Reading a Designed Interface on a PAS Domain, One Substitution at a Time

The target is a PAS domain-containing protein from Hyphomicrobiales, and the sequence used here may be one domain of it. PAS domains are widespread sensing modules in proteins. The binder is a minibinder, a small helical protein of 77 residues.

Target sequence: MTPFALPEKLDRDLVPVQSYWDGLRRAGNEMPFWDDVKQPVLEELGTGALLIDVFAQPERFRFNFLSRALNQGAASTLKGRFADEGALPHPFEYLRAQASAAVEARKPTYYRHEGDGGYARLLLPMWGDGRISMLLGAISSV
Starting binder sequence: GEEELAEFIIRILAEAIPDDEEEREKLERIIRNAKNIEELFILLLARAIKLHKKGKLDEEAFDQVFEAFEAFRRLRQ

A model of the two together, with the target as the first chain:
């Protein structure tokens, strides 16, 4: 059991992003290639969506794209920044830990933040250049 | 079949937004521009989620949309 395992029943608000990710998988592959993602579609999936670049040796995560729903307030400065360069604002609590878990497990991950301002977050690994090189993320208020 | 499920969802969404020109235009664009049936269902569900959050689609209608989406997924398995 991992701290970022998917729940038995995924939040309905996150189903479109998960379904999009799953539908991009080519036959026999456990995850899609990030080259198959169409960024304009991400704006239409009903939740805040993002893309995160994954680096290796050392492992680092960089914000690549944030949908308009996420790209507001303090988060409007995140594009191009690494997740390890300072404290991350809401709703990115524990983002690095979850991202690392997605890379290690090679499968979808989930985090639920309880209380006022609660949210649920998916991070979904994607293949590129012979490794996991990008994550598709989705965040929905709870 | 799949087409009948899509028409069912589209009818529910259209009936939820009879006088909302912006939302009706978005729905029409989804129907016209989806690359394939799977993308159509995903975008229709996403629109249903948005309308539900806006209070334009009640819980019963949303449940019907979600169940139709799940039925589509079972057909594709």

The structures and the outcomes below are all computed; nobody has measured binding for any of these designs, so every ranking is a forecast.

In the starting model, two binder helices do most of the work. From helix 3, Ile42 lies against the target's Pro16, Ser19 and Tyr20, Leu43 against Glu44, Leu45 against Val15 and Pro16, Ala46 against Pro16 and Leu45, and Ile49 against Asp13 and Pro16. Lys53, further along the same helix, forms a salt bridge with the target's Asp13. From helix 4, Glu59 and Asp63 form salt bridges with the target's Arg12, Phe62 and Phe66 cover that same arginine, and Phe66 and Phe69 reach Val15. One feature looks awkward: the binder's Lys35, in a loop, sits near the target's Lys38, and like charges repel. This design is the first incumbent, the one each new variant must beat.

The first variant carries Ile49→Tyr, in the middle of helix 3. It ranks far worse, and the incumbent stays. Ile49 rests on the target's Asp13 and Pro16, but with Tyr49 the model no longer gives a dependable placement, so the new contacts cannot be read. A likely reason is size: tyrosine is much bulkier than isoleucine, and this spot is already in close contact.

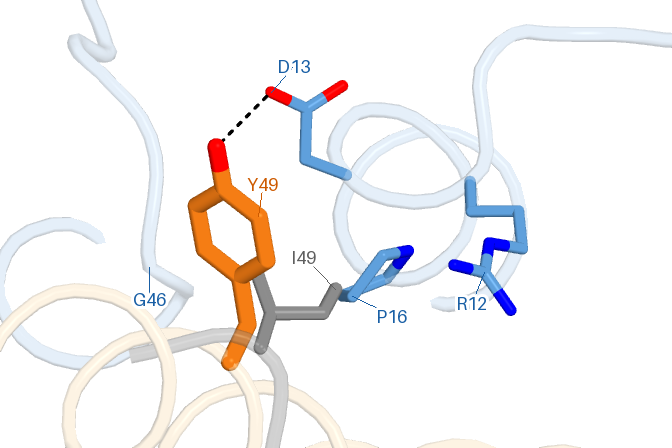
Close-up of Ile49→Tyr, with the old side chain in gray, the new one in orange, and the target's Arg12, Asp13, Pro16 and Gly46 in blue. Only one of the repeated predictions is pictured each time, with dashes for its possible hydrogen bonds; the discussion ignores those that don't recur across predictions.

Next comes Lys26→Arg, on helix 2. Predicted affinity is essentially unchanged, and the incumbent is kept. Neither side chain has a lasting contact with the target, and both are positively charged, so a flat result is unsurprising.

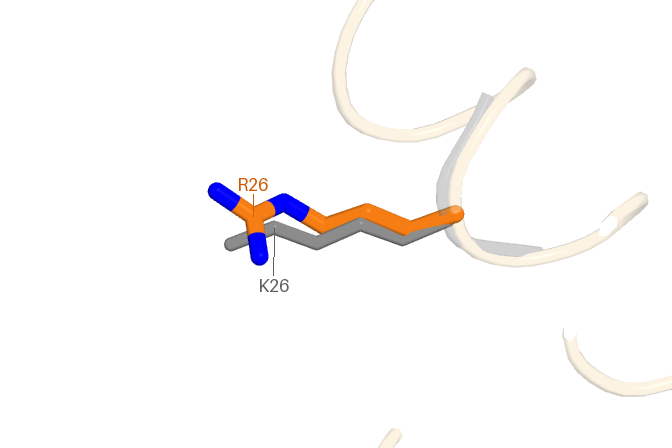
Close-up of Lys26→Arg, with no target residue near enough to be drawn.

The next variant has Phe72→Ser, on helix 4. It ranks better and becomes the new incumbent. Neither Phe72 nor Ser72 holds on to any target residue, so the contacts do not explain the gain. The exchange does replace a large greasy side chain with a small polar one, which may suit a position that the target does not cover.

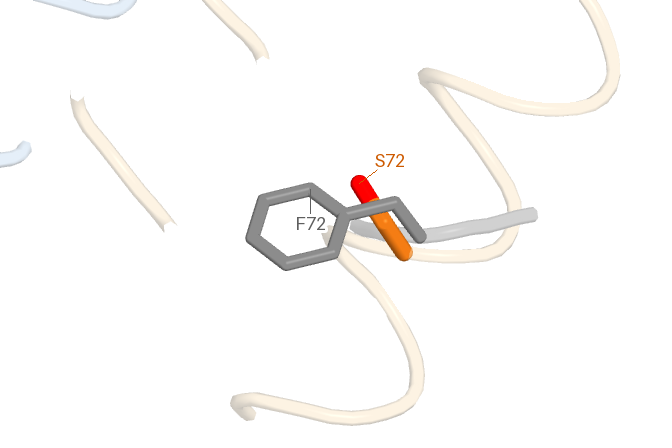
Close-up of Phe72→Ser, with no target residue near enough to be drawn.

Pro18→Glu changes a loop residue of the binder. The variant ranks level with the incumbent, which is retained. Position 18 has no lasting target contact before or after. The close approach of the binder's Lys35 to the target's Lys38 disappears from the model, yet losing that like-charge pair brings no visible benefit.

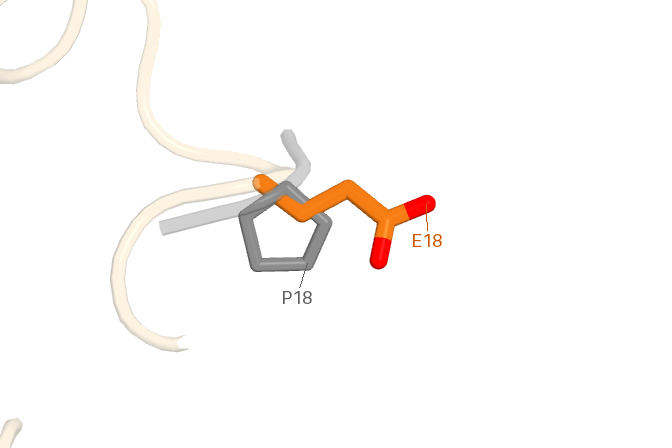
Close-up of Pro18→Glu, with no target residue near enough to be drawn.

Phe66→Leu trims a helix 4 side chain that covers the target's Arg12 and Val15. The substitution is expected to reduce affinity by a large margin, and it is not carried forward. Leu66 makes only slight contact with Arg12 and none with Val15. Leucine is smaller than phenylalanine and lacks its aromatic ring, so it probably leaves this patch poorly covered.

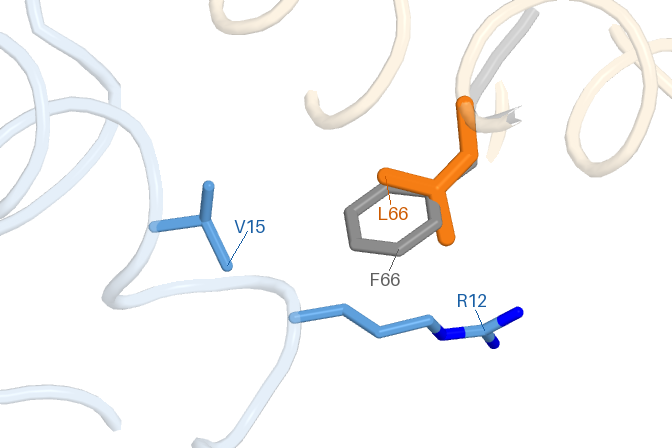
Close-up of Phe66→Leu, with the target's Arg12 and Val15.

Ala46→Leu enlarges a small residue on helix 3. This variant ranks far worse, and the incumbent stands. Leu46 keeps Ala46's contacts with the target's Pro16 and Leu45 and adds Glu44, while the binder's Lys50 gains a salt bridge with that same Glu44. Against this, the binder's Ile42 loses Pro16 and its Leu45 loses Val15. The added bulk probably disturbs its neighbors, at a cost that the new contacts do not repay.

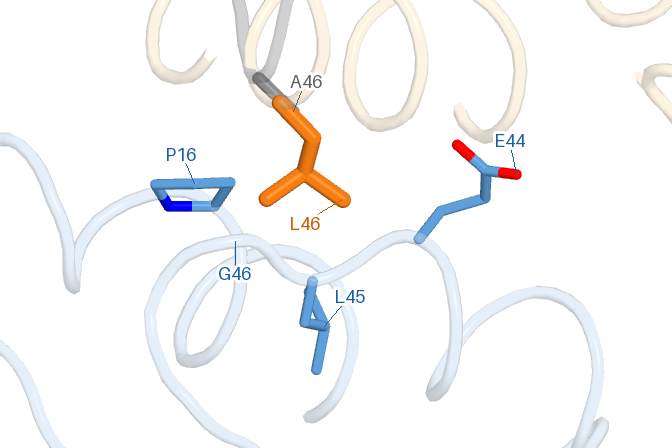
Close-up of Ala46→Leu, with the target's Pro16, Glu44, Leu45 and Gly46.

Glu38→Tyr sits near the start of helix 3. Predicted affinity does not move appreciably, so the incumbent remains. Glu38 only grazes the target's Gly23, whereas the side chain of Tyr38 hydrogen-bonds to the backbone of Ser19 and rests on Gly23. The clash of charge between the binder's Lys35 and the target's Lys38 also goes. The picture looks richer, but the ranking does not follow, and the contacts do not say why.

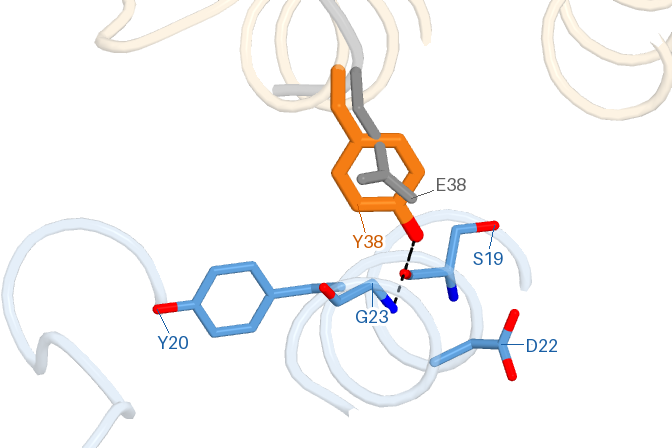
Close-up of Glu38→Tyr, with the target's Ser19, Tyr20, Asp22 and Gly23.

Phe62→Asp, on helix 4, trades an aromatic ring for a negative charge. The result is about even, and the incumbent is unchanged. Phe62 lies over the target's Arg12, while Asp62 forms a salt bridge with it, just as the binder's Glu59 loses its own. One acidic partner seems to stand in for another, which fits the lack of net gain.

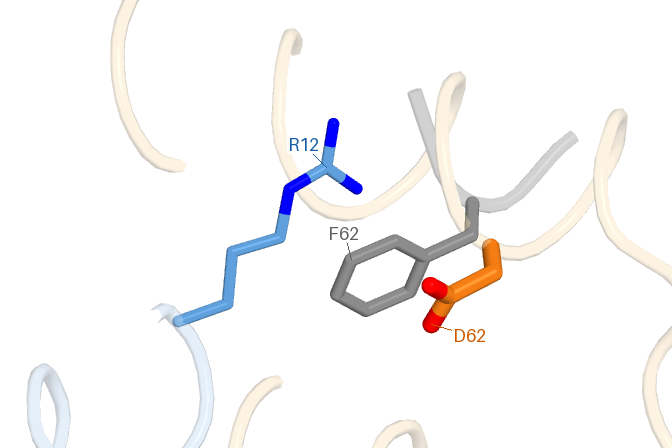
Close-up of Phe62→Asp, with the target's Arg12.

Glu39→Leu, on helix 3, replaces an acidic side chain with a greasy one. The variant ranks better and takes over as the incumbent, now carrying Ser72 and Leu39 together. Glu39 has no lasting contact with the target, but Leu39 settles against Tyr20, and the binder's Lys35 is no longer listed close to the target's Lys38. A nonpolar side chain is a natural match for the aromatic ring of Tyr20, which plausibly accounts for the gain.

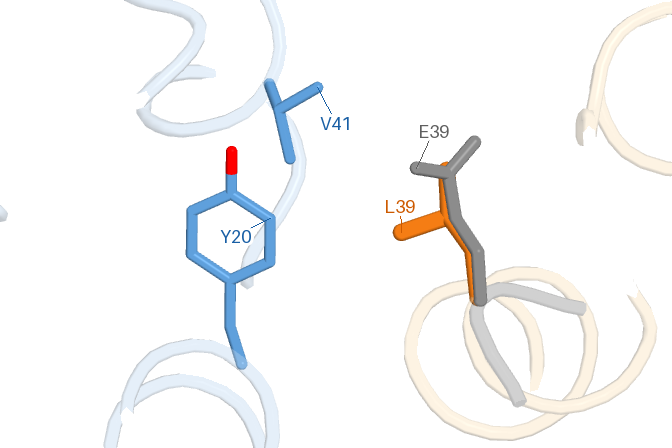
Close-up of Glu39→Leu, with the target's Tyr20 and Val41.

Phe66→Pro returns to helix 4 with a different replacement. It ranks worse and is set aside. Pro66 loses both of Phe66's target contacts, Arg12 and Val15, and the binder's Lys50 no longer rests on Gly46. Proline is smaller than phenylalanine and also tends to disrupt helices, so either lost coverage or a disturbed helix could be responsible.

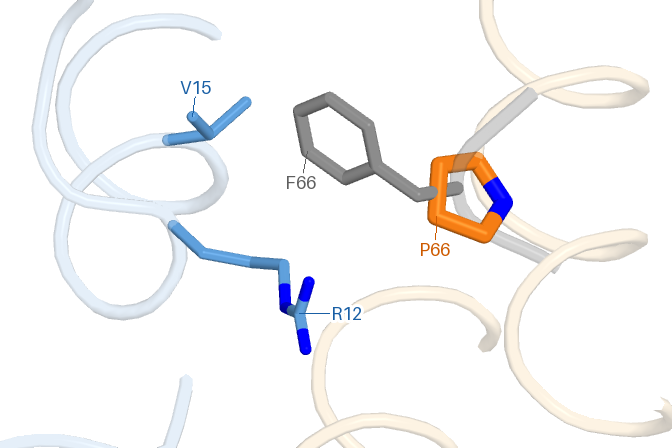
Close-up of Phe66→Pro, with the target's Arg12 and Val15.

Glu38→Asp keeps the negative charge and shortens the side chain. The variant and the incumbent rank about equally, so nothing changes hands. Glu38 now brushes the target's Ser19 and Gly23, and Asp38 brushes only Gly23. Little was at stake in such light contact.

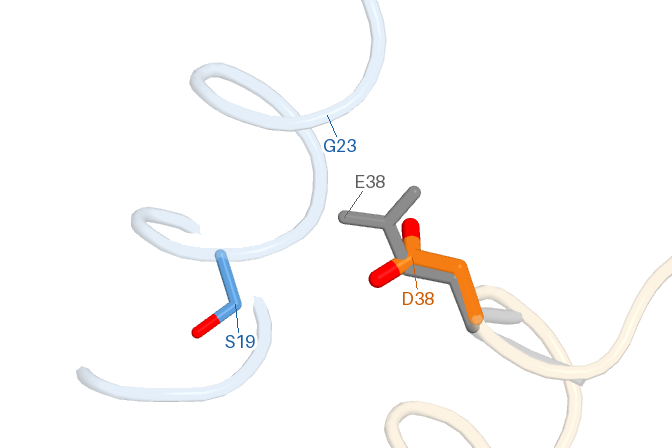
Close-up of Glu38→Asp, with the target's Ser19 and Gly23.

Leu45→Tyr, on helix 3, introduces a larger side chain with a hydroxyl group. Predicted affinity falls, and the incumbent holds. Tyr45 keeps Leu45's contacts with the target's Val15 and Pro16, and its side chain gains a hydrogen bond to the backbone of Arg12. Meanwhile the binder's Phe66 loses Val15. The larger ring may crowd Phe66 away from the surface they share.

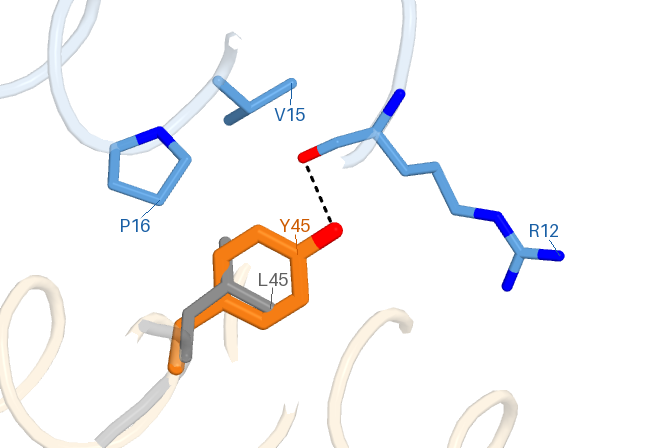
Close-up of Leu45→Tyr, with the target's Arg12, Val15 and Pro16.

Ile49→Thr tries a smaller, more polar residue where tyrosine was tried before. It ranks worse, leaving the incumbent in place. Thr49 still touches the target's Asp13 but gives up Pro16. The binder's Lys53 gains contact with Asp13 and a hydrogen bond to Ser140, while its Lys50 loses Gly46. Threonine probably offers too little nonpolar surface to cover Pro16.

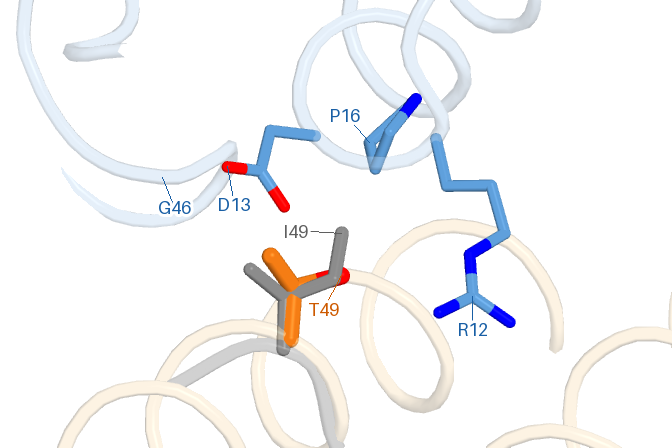
Close-up of Ile49→Thr, with the target's Arg12, Asp13, Pro16 and Gly46.

Leu43→Lys puts a positive charge opposite the target's Glu44. The substitution is expected to reduce affinity, and it is dropped. Leu43 rests against Glu44, and Lys43 forms a salt bridge with it instead. The charges match, yet the exchange does not pay; perhaps the nonpolar surface of leucine is worth more here than the new ion pair.

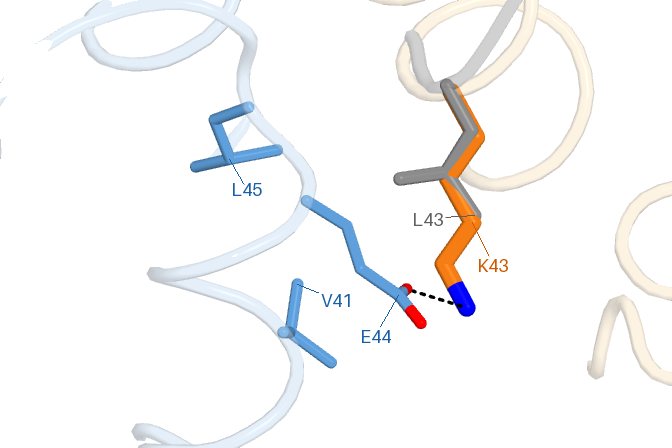
Close-up of Leu43→Lys, with the target's Val41, Glu44 and Leu45.

Ala46→Val is a gentler enlargement than the leucine tried earlier. It makes no clear difference to the ranking, and the incumbent stays. Val46 keeps the target's Pro16 and Leu45. Elsewhere the binder's Glu38 gains Gly23, Phe69 gains Ser19 and Arg73 hydrogen-bonds to Gln18, while Leu39 loses Tyr20, Lys50 loses Gly46 and Phe66 loses Arg12. Gains and losses appear to offset one another.

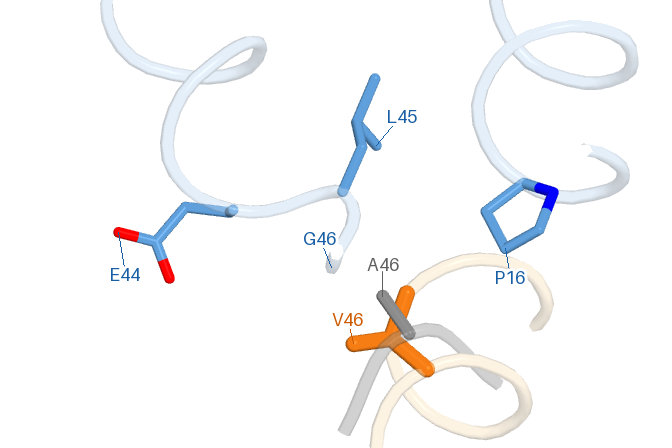
Close-up of Ala46→Val, with the target's Pro16, Glu44, Leu45 and Gly46.

Leu39→Met swaps one flexible nonpolar side chain for another. The two rank about the same, and Leu39 is retained. Both rest against the target's Tyr20, which suggests that nonpolar character matters more here than exact shape.

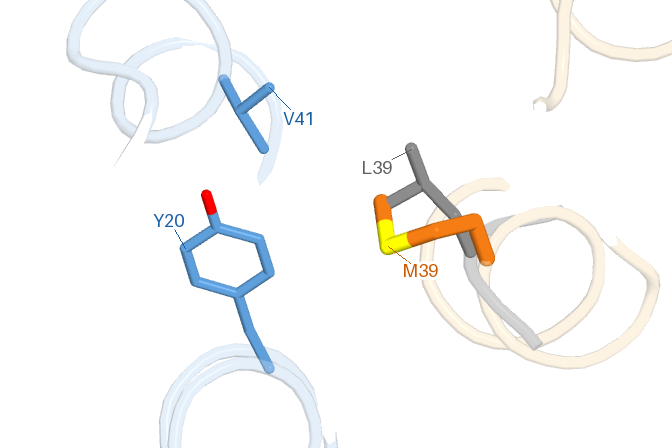
Close-up of Leu39→Met, with the target's Tyr20 and Val41.

Leu45→Phe brings in an aromatic ring without tyrosine's hydroxyl. This variant ranks lower than the incumbent and is not kept. Phe45 holds the target's Val15 and Pro16 just as Leu45 does, but the binder's Phe66 again loses Val15. Since tyrosine and phenylalanine share this loss, ring size is the likelier problem.

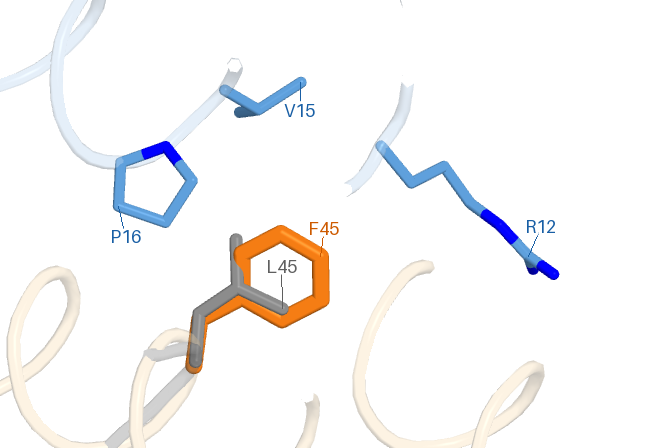
Close-up of Leu45→Phe, with the target's Arg12, Val15 and Pro16.

The overall best is therefore the starting design with two substitutions, Phe72→Ser and Glu39→Leu. It ranks far better than the start, and its modelled interface is confident.

Final binder sequence: GEEELAEFIIRILAEAIPDDEEEREKLERIIRNAKNIELLFILLLARAIKLHKKGKLDEEAFDQVFEAFEASRRLRQ

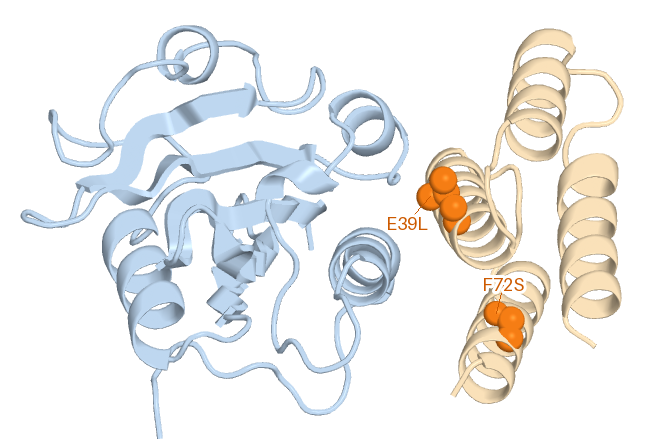
The whole final complex, with the target in pale blue, the binder in pale orange, and the side chains that differ from the start as orange spheres.

What does this target want from a binder? The predictions favor a nonpolar strip along helix 3, facing the target's Val15, Pro16 and Tyr20. Leucine or methionine suits position 39, leucine suits 45, and isoleucine suits 49, where both a bulky tyrosine and a more polar threonine rank lower. Position 46 should stay small: alanine and valine rank alike, but leucine is costly. Leucine at 43 is favored over lysine, even beside an acidic target residue. On helix 4, position 66 calls for phenylalanine over Arg12 and Val15, since neither leucine nor proline replaces it. The target's Arg12 also draws acidic partners, Glu59 and Asp63 in the model, though neither was varied; position 62 accepts phenylalanine or aspartate. Serine is preferred to phenylalanine at 72, for reasons the contacts do not show. The main things to avoid are extra bulk at 45, 46 and 49, and the assumption that a new hydrogen bond or salt bridge must help: several appear in these models without any predicted gain.